# Fitting a nanobody to a WYL domain protein

A leucine on a β-strand lay at the heart of this site on the WYL domain-containing protein from Sphingomonas, with aromatic rings of a nanobody resting against it. A helix and several loops of the target completed the surface. All structures and binding effects described here were predicted by computation, and none was measured.

Target sequence: MTDTPAGDVPTVFEGIVRQRCLAATYNRTEVTLAPHIIYTRHGDLFIDGVVLERDGRPPKELKLGTFKLAGLTGLRLTPRAFKANPLFIPSDPKYADSTLMTVELG

Starting nanobody: EVQLVESGGGLVQPGRSLTLSCAASGSIDTSLAQGWYRQAPGKQRELVAAIFKDMTFYADSVKGRFTISRDNAKNSIYLQMNSLRPEDTALYYCARRRNRYGGFLYWGQGTQVTVSS

Folding the sequences together gives this model.
Amino acid sequence: MTDTPAGDVPTVFEGIVRQRCLAATYNRTEVTLAPHIIYTRHGDLFIDGVVLERDGRPPKELKLGTFKLAGLTGLRLTPRAFKANPLFIPSDPKYADSTLMTVELG
Amino acid sequence: EVQLVESGGGLVQPGRSLTLSCAASGSIDTSLAQGWYRQAPGKQRELVAAIFKDMTFYADSVKGRFTISRDNAKNSIYLQMNSLRPEDTALYYCARRRNRYGGFLYWGQGTQVTVSS
Repeated sequence: MTDTPAGDVPTVFEGIVRQRCLAATYNRTEVTLAPHIIYTRHGDLFIDGVVLERDGRPPKELKLGTFKLAGLTGLRLTPRAFKANPLFIPSDPKYADSTLMTVELG
Repeated sequence: EVQLVESGGGLVQPGRSLTLSCAASGSIDTSLAQGWYRQAPGKQRELVAAIFKDMTFYADSVKGRFTISRDNAKNSIYLQMNSLRPEDTALYYCARRRNRYGGFLYWGQGTQVTVSS
């Protein structure tokens, strides 16, 4: 199992629990994302979240993206709030026994 | 219905150790993530350690000094705190996920840890 820095996991937890967006670099692109869930897959940690900005620009359409936590560098909490997005389907079988934390749905 | 009760806090000198315990009453799904948070005066509550399956996670400020563990037979989790520092002074809470599909946590009442010369 590849270790993820412990500071990254608490940062993701805070983003999910407090519903605040995270900023990071992923694949050489600066992203702002609304983290909806952090879960394990094949010994690695993944985040599914809605990308709100890529290199400072909003995407053409919102999608729920999957990010390997180890690939998110410079990860930090931002003051930008979000609400859980309907694109996130918490009952998806891929999450069933793998979830560390997920957003509260109203 | 679940209640979480923390114990083991106290006043200790820097460099000493404490073990916190958190016992759960009621039916608990031990396959869900569990952990310890702390809140110092005037600060927001922060995750200190979490345990999920065979994986553990720690805040950088406590890594190498604190160890989370659990005993499913006793419906309990523990936090072994070694080499305590004044900066570890806080109210320590245990937290456990309520169910598989929600983000809500059960919280304990907290146990105070004070590290002072």

Residues are numbered sequentially along each chain, not by an antibody scheme. The central leucine was target Leu100, contacted by binder Ala33 in CDR1 and Phe52 and Phe57 in CDR2. Framework Leu47 covered Pro10 and Phe13 on the target helix, while CDR3 ran alongside target residues 96 to 104. Each variant was compared with the working design, the best one up to that point.

## CDR3 and the rim of CDR2

The variant Tyr58Leu/Arg97Ser/Phe104Asn was inferior to the starting design by the score. Binder Arg97 had hydrogen-bonded to the backbone of target Thr99 and lain against Thr99 and Met101, whereas the short serine made no lasting contact. Binder Phe104 had held target Glu104 through packing and a backbone hydrogen bond, but asparagine only grazed it. Position 58 in CDR2 was peripheral with either side chain. Thinner CDR3 contacts may explain the loss, although no single change could be blamed.

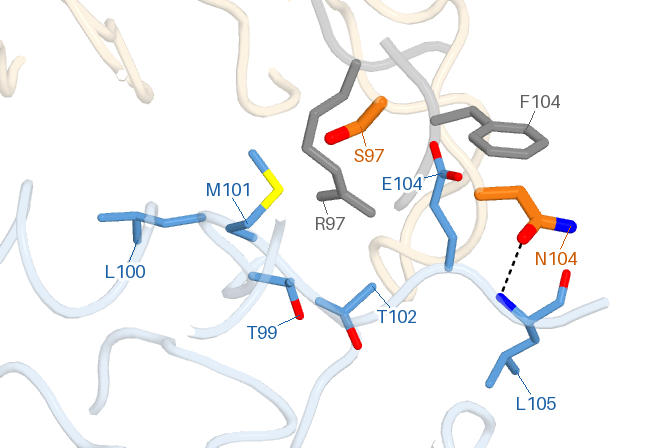
Arg97Ser/Phe104Asn near target Thr99, Met101 and Glu104, with old side chains in gray, new ones in orange and target residues in blue. Only one of the repeated predictions is pictured each time, with dashes for its possible hydrogen bonds; only those that persist from model to model count as bonds in the text.

With Met55Ile, the modelled interaction got weaker. This CDR2 methionine had rested on target Met1 and Thr40, while isoleucine scarcely reached Thr40. Both are hydrophobic, but isoleucine is shorter and branches next to the backbone, so reach and flexibility probably mattered.

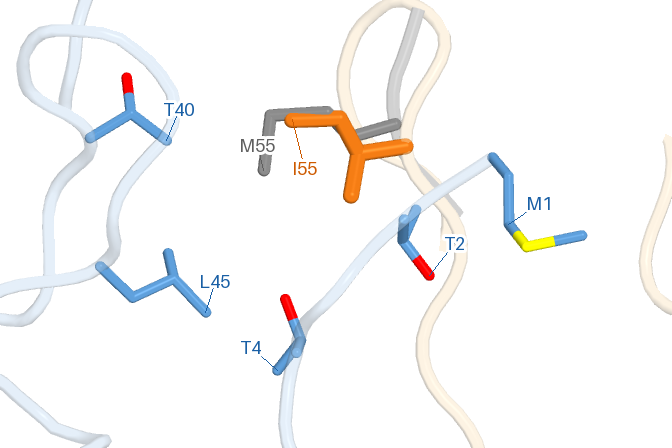
Met55Ile beside target Met1, Thr40 and Leu45.

Tyr101His left the score essentially unchanged and was not kept. The CDR3 tyrosine had leaned on Ser91 in a target loop, and histidine only brushed target Pro90, Ser91 and Thr102. In this arrangement of CDR3, the Ser91 contact apparently counted for little.

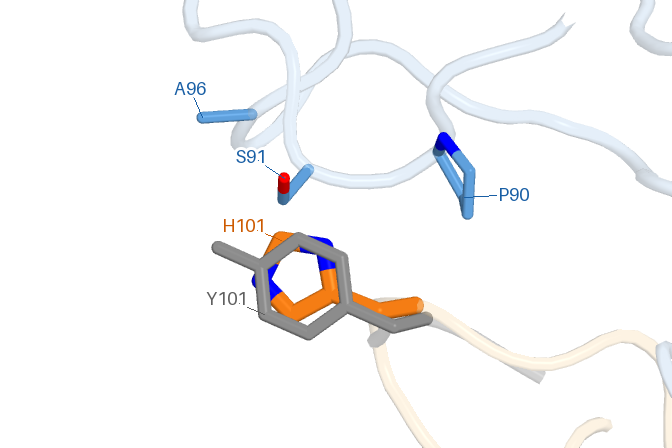
Tyr101His near target Pro90, Ser91 and Ala96.

Arg97Lys gave a predicted gain and became the working design. Lysine gave up the arginine's hydrogen bond to target Thr99 and touched target Leu100 and Met101 only lightly. The salt bridge from binder Arg100 to target Asp97 also disappeared, as did the packing of binder Ala33 on target Leu100.

In exchange, binder Tyr101 left target Ser91 and reached target Leu105, the backbone of binder Gly102 hydrogen-bonded to target Thr102, and binder Phe104 met target Phe13. Lysine keeps the positive charge without the broad guanidinium group, which may have let the rest of CDR3 settle more favorably.

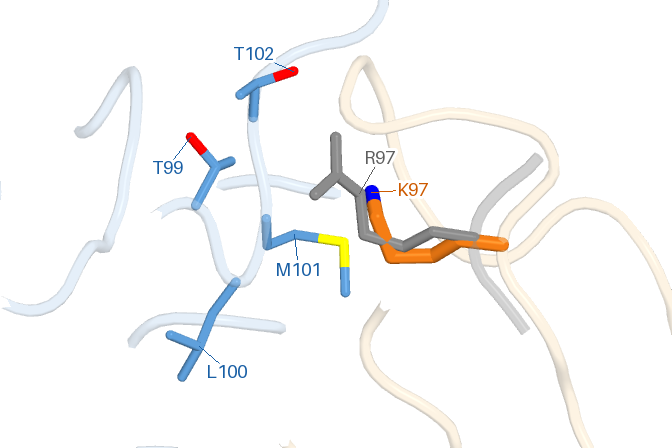
Arg97Lys alongside target Thr99, Leu100, Met101 and Thr102.

## The tip of CDR3

Met55Arg/Arg100Lys/Tyr101Asp was computed to be highly unfavorable. In the working design, binder Met55 had lain against target Thr40, binder Tyr101 against target Pro90 and Leu105, and binder Arg100 loosely over the target loops. The variant could not be placed reliably, so its contacts were unknown. Putting charges at two packing positions was a plausible cause, but the changes were not separated.

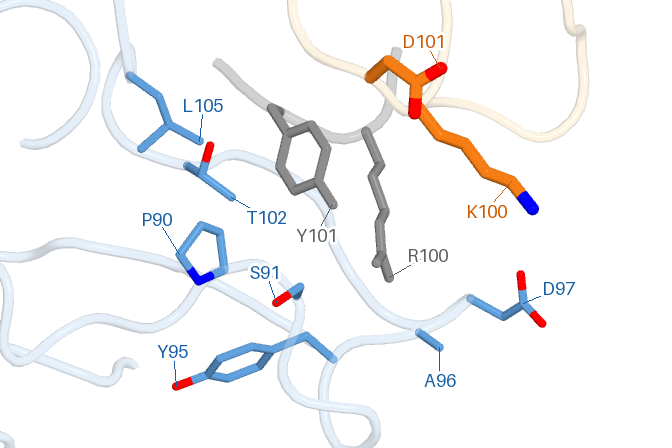
Arg100Lys/Tyr101Asp laid onto the earlier design's pose, near target Pro90, Tyr95, Asp97 and Leu105.

Arg100Pro alone brought a large predicted loss. The arginine had only skimmed the target, around Pro90, Tyr95 and Thr99, yet with proline no dependable binding geometry emerged. Proline restricts the backbone and lacks an amide hydrogen, so the cost may have lain in the shape of CDR3 as much as in the missing side chain.

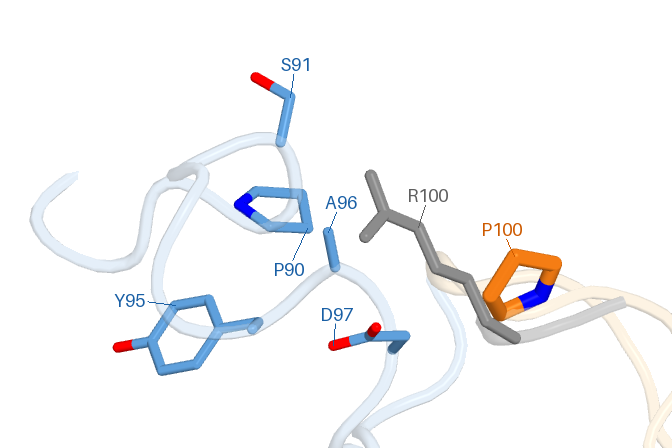
Arg100Pro near target Pro90, Tyr95, Ala96 and Asp97.

The modelled interaction also got much weaker with Tyr101Ala. The tyrosine ring had spanned target Pro90 and Leu105, both good nonpolar partners for an aromatic face, while alanine made only a glancing contact with target Thr102. The nanobody shifted, and binder Arg100 regained its salt bridge to target Asp97 without rescuing the score. Histidine had been tolerated here, but it retained a ring and was tested before CDR3 rearranged.

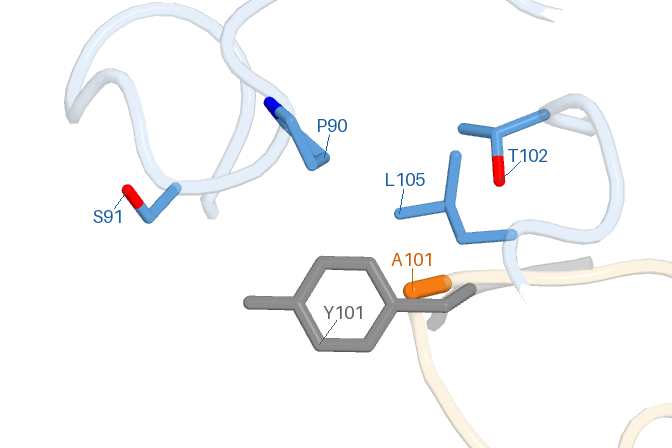
Tyr101Ala among target Pro90, Ser91, Thr102 and Leu105.

## Behind the contact faces of CDR1 and CDR2

Gln34Ala was superior by the score and joined Arg97Lys in the working design. Neither residue at this CDR1 position made a persistent contact with the target. Elsewhere, binder Ala50 came to rest on target Phe13, and binder Asp60 on target Ala6. The effect was presumably indirect, with the smaller side chain allowing the nanobody's face to sit closer to the helix.

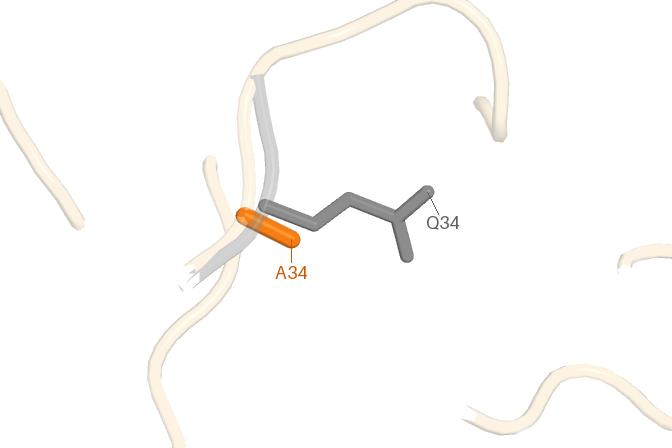
Gln34Ala, with no target residue close enough to be drawn.

Tyr58Ile was far inferior by the score. This CDR2 tyrosine had made only faint contact with target Ala6 and Pro10, but the isoleucine variant had no trustworthy placement. Those contacts did not explain so large an effect. The tyrosine may instead have supported the segment carrying binder Phe57, which lay against target Val9, Leu45 and Leu100.

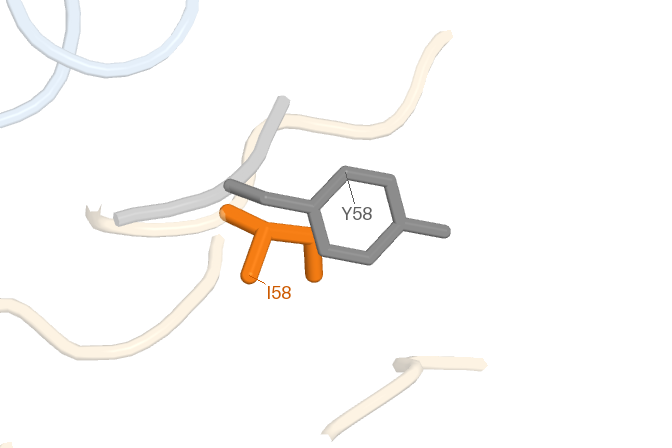
Tyr58Ile, with no target residue near enough to appear.

## Along the target's Leu100 strand

Gly102Ala produced a large predicted loss. The CDR3 glycine had been hydrogen-bonded, backbone to backbone, with target Thr102, whereas alanine merely brushed Thr102 and Glu104. New backbone hydrogen bonds from binder Gly103 to target Glu104 and from binder Arg45 to target Arg18 did not compensate. Pairing with the strand probably required the close approach or unusual backbone angles that glycine permits.

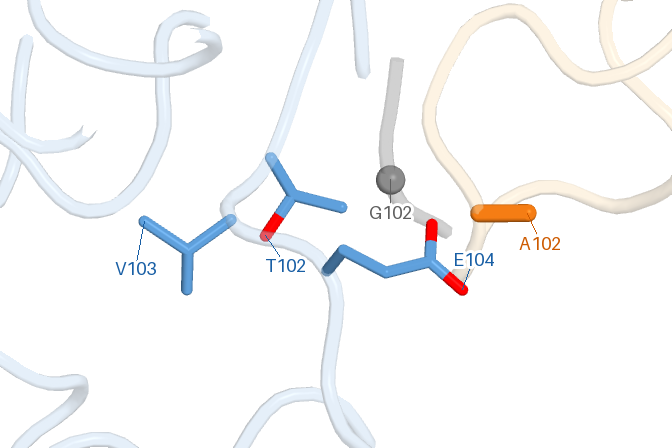
Gly102Ala beside target Thr102, Val103 and Glu104.

Phe104Leu made the modelled interaction much weaker. The binder's ring had contacted target Phe13 and Met101, bridging helix and strand. Leucine lay against target Glu104 instead and made a backbone hydrogen bond to it. Several starting contacts returned, including the salt bridge to target Asp97, while binder Gly102 lost its pairing with target Thr102. The ring thus seemed to help hold CDR3 in its newer arrangement.

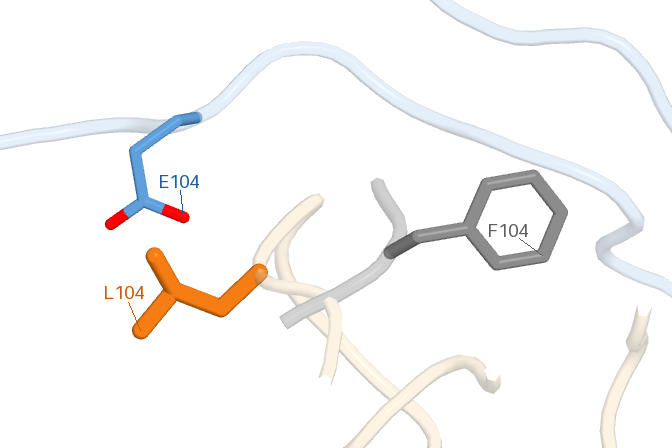
Phe104Leu near target Glu104, with the old binder laid onto the new pose.

The combination Phe52Val/Ala59Ile/Gly102Tyr was computed to be strongly unfavorable. No reliable complex was obtained. Binder Phe52 had covered target Thr40, Ser98, Thr99 and Leu100, a broad patch for valine to fill, while binder Ala59 had hardly touched target Ala6 and Pro10. Replacing binder Gly102 was also suspect, given the alanine result, but the share of each change remained unknown.

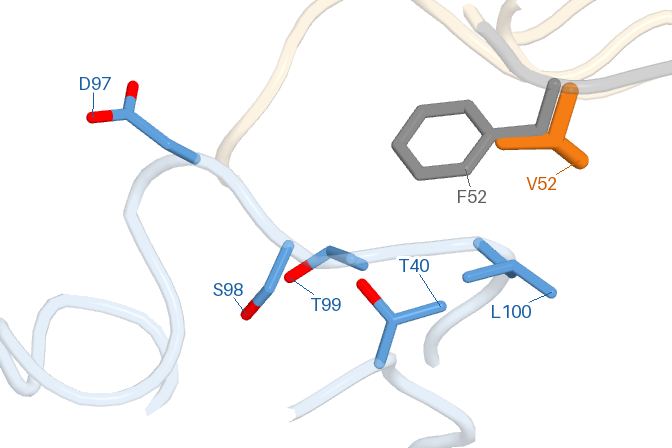
Phe52Val facing target Thr40, Ser98, Thr99 and Leu100.

## CDR1 and CDR2 around target Phe13 and Leu100

A large predicted loss followed Thr30Ser/Ala33Leu/Arg100Pro. Binder position 30 stayed clear of the target, and Leu33 reached target Phe13 where alanine had only grazed target Leu100. Binder Pro100 rested on target Thr99 and paired with the backbone of Thr102. Meanwhile, binder Gly102 lost a hydrogen bond to that same Thr102, and binder Ala50 and Phe104 left target Phe13. Proline was the likeliest cause, having been very unfavorable alone.

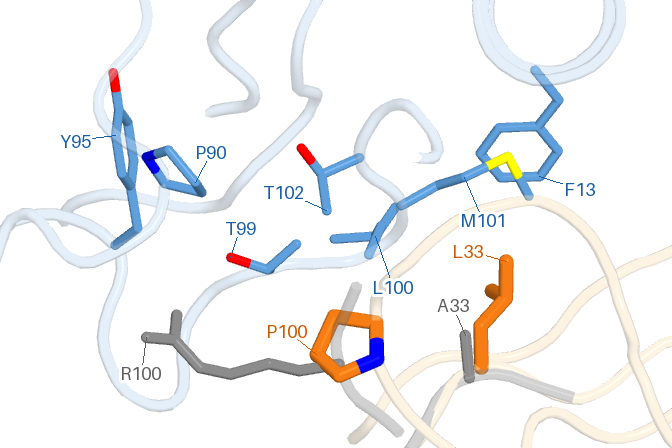
Ala33Leu/Arg100Pro with target Phe13, Thr99, Leu100 and Thr102.

Ala33Leu/Asp54Thr/Leu105Ala was computed to be favorable, and all three changes entered the working design. Binder Leu33 now contacted both Phe13 and Leu100 of the target, while binder positions 54 and 105 had no stable contact before or after. Binder Gly103 gained a backbone hydrogen bond to target Glu104, and binder Phe104 came off target Phe13. Filling the hydrophobic space between helix and strand was a reasonable explanation, though no variant isolated Ala33Leu. Its presence in both a loss and a gain showed why a change cannot be judged from one combination.

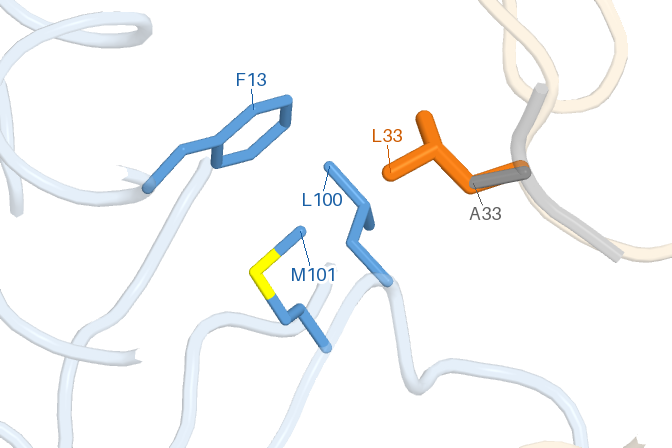
Ala33Leu beside target Phe13, Leu100 and Met101.

Leu33Met was about neutral by the score, so leucine stayed. Methionine kept the contacts with target Phe13 and Leu100 and added target Met101, and binder Lys97 gained a hydrogen bond to the backbone of target Leu100. The added contacts brought no clear benefit, perhaps because the more flexible side chain cost more to hold in place.

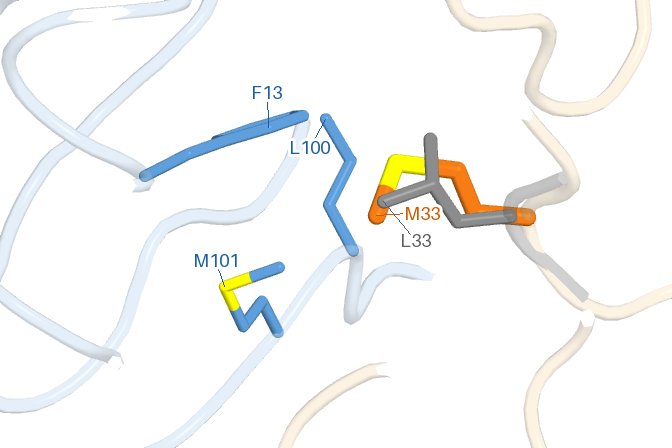
Leu33Met next to target Phe13, Leu100 and Met101.

Phe52His weakened the modelled interaction. Histidine stayed on target Leu100 and hydrogen-bonded to the backbone of target Thr99, but lost the phenylalanine's packing against Thr40, Ser98 and Thr99. A hydrogen bond from the smaller, more polar ring apparently could not replace that coverage.

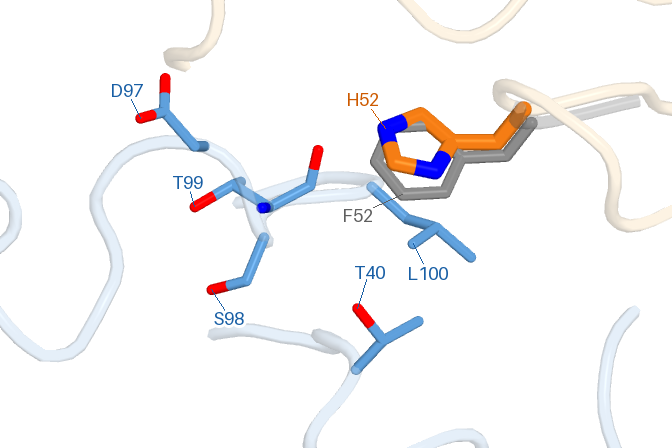
Phe52His facing target Thr40, Ser98, Thr99 and Leu100.

## The interface as a whole

The best design carried Ala33Leu/Gln34Ala/Asp54Thr/Arg97Lys/Leu105Ala. It was far superior to the start by the score, and its interface was predicted with confidence.

Final nanobody: EVQLVESGGGLVQPGRSLTLSCAASGSIDTSLLAGWYRQAPGKQRELVAAIFKTMTFYADSVKGRFTISRDNAKNSIYLQMNSLRPEDTALYYCARKRNRYGGFAYWGQGTQVTVSS

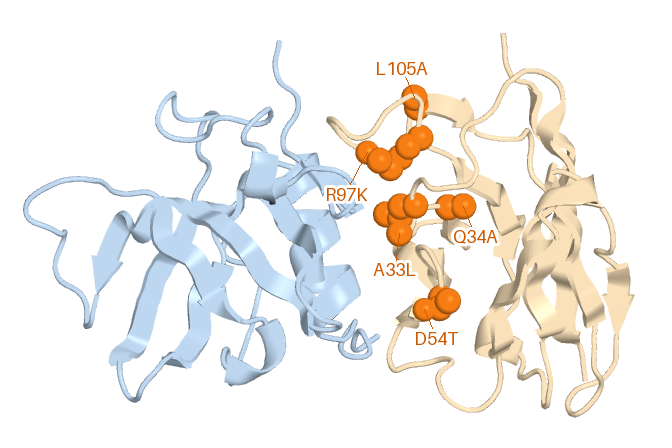
The final complex, with the target in pale blue, the binder in pale orange and side chains that differ from the start as orange spheres.

The predictions favored a hydrophobic cover over the target's helix and strands. On the binder, this meant leucine or methionine at 33 between target Phe13 and Leu100, phenylalanine at 52, and a long, flexible methionine at 55. Binder Leu47 and Phe57 completed the cover but were never varied. Behind it, alanine was preferred to glutamine at 34, and tyrosine to isoleucine at 58.

In CDR3, the predictions favored lysine at 97, arginine at 100, tyrosine at 101 against target Pro90 and Leu105, glycine at 102 for pairing with target Thr102, and phenylalanine at 104 against target Met101. They argued against proline at binder position 100, a side chain at 102, and trading the rings at 101 and 104 for aliphatic groups. Added hydrogen bonds, or a salt bridge to target Asp97, were not favored when they came at the expense of aromatic packing or the pairing through binder Gly102.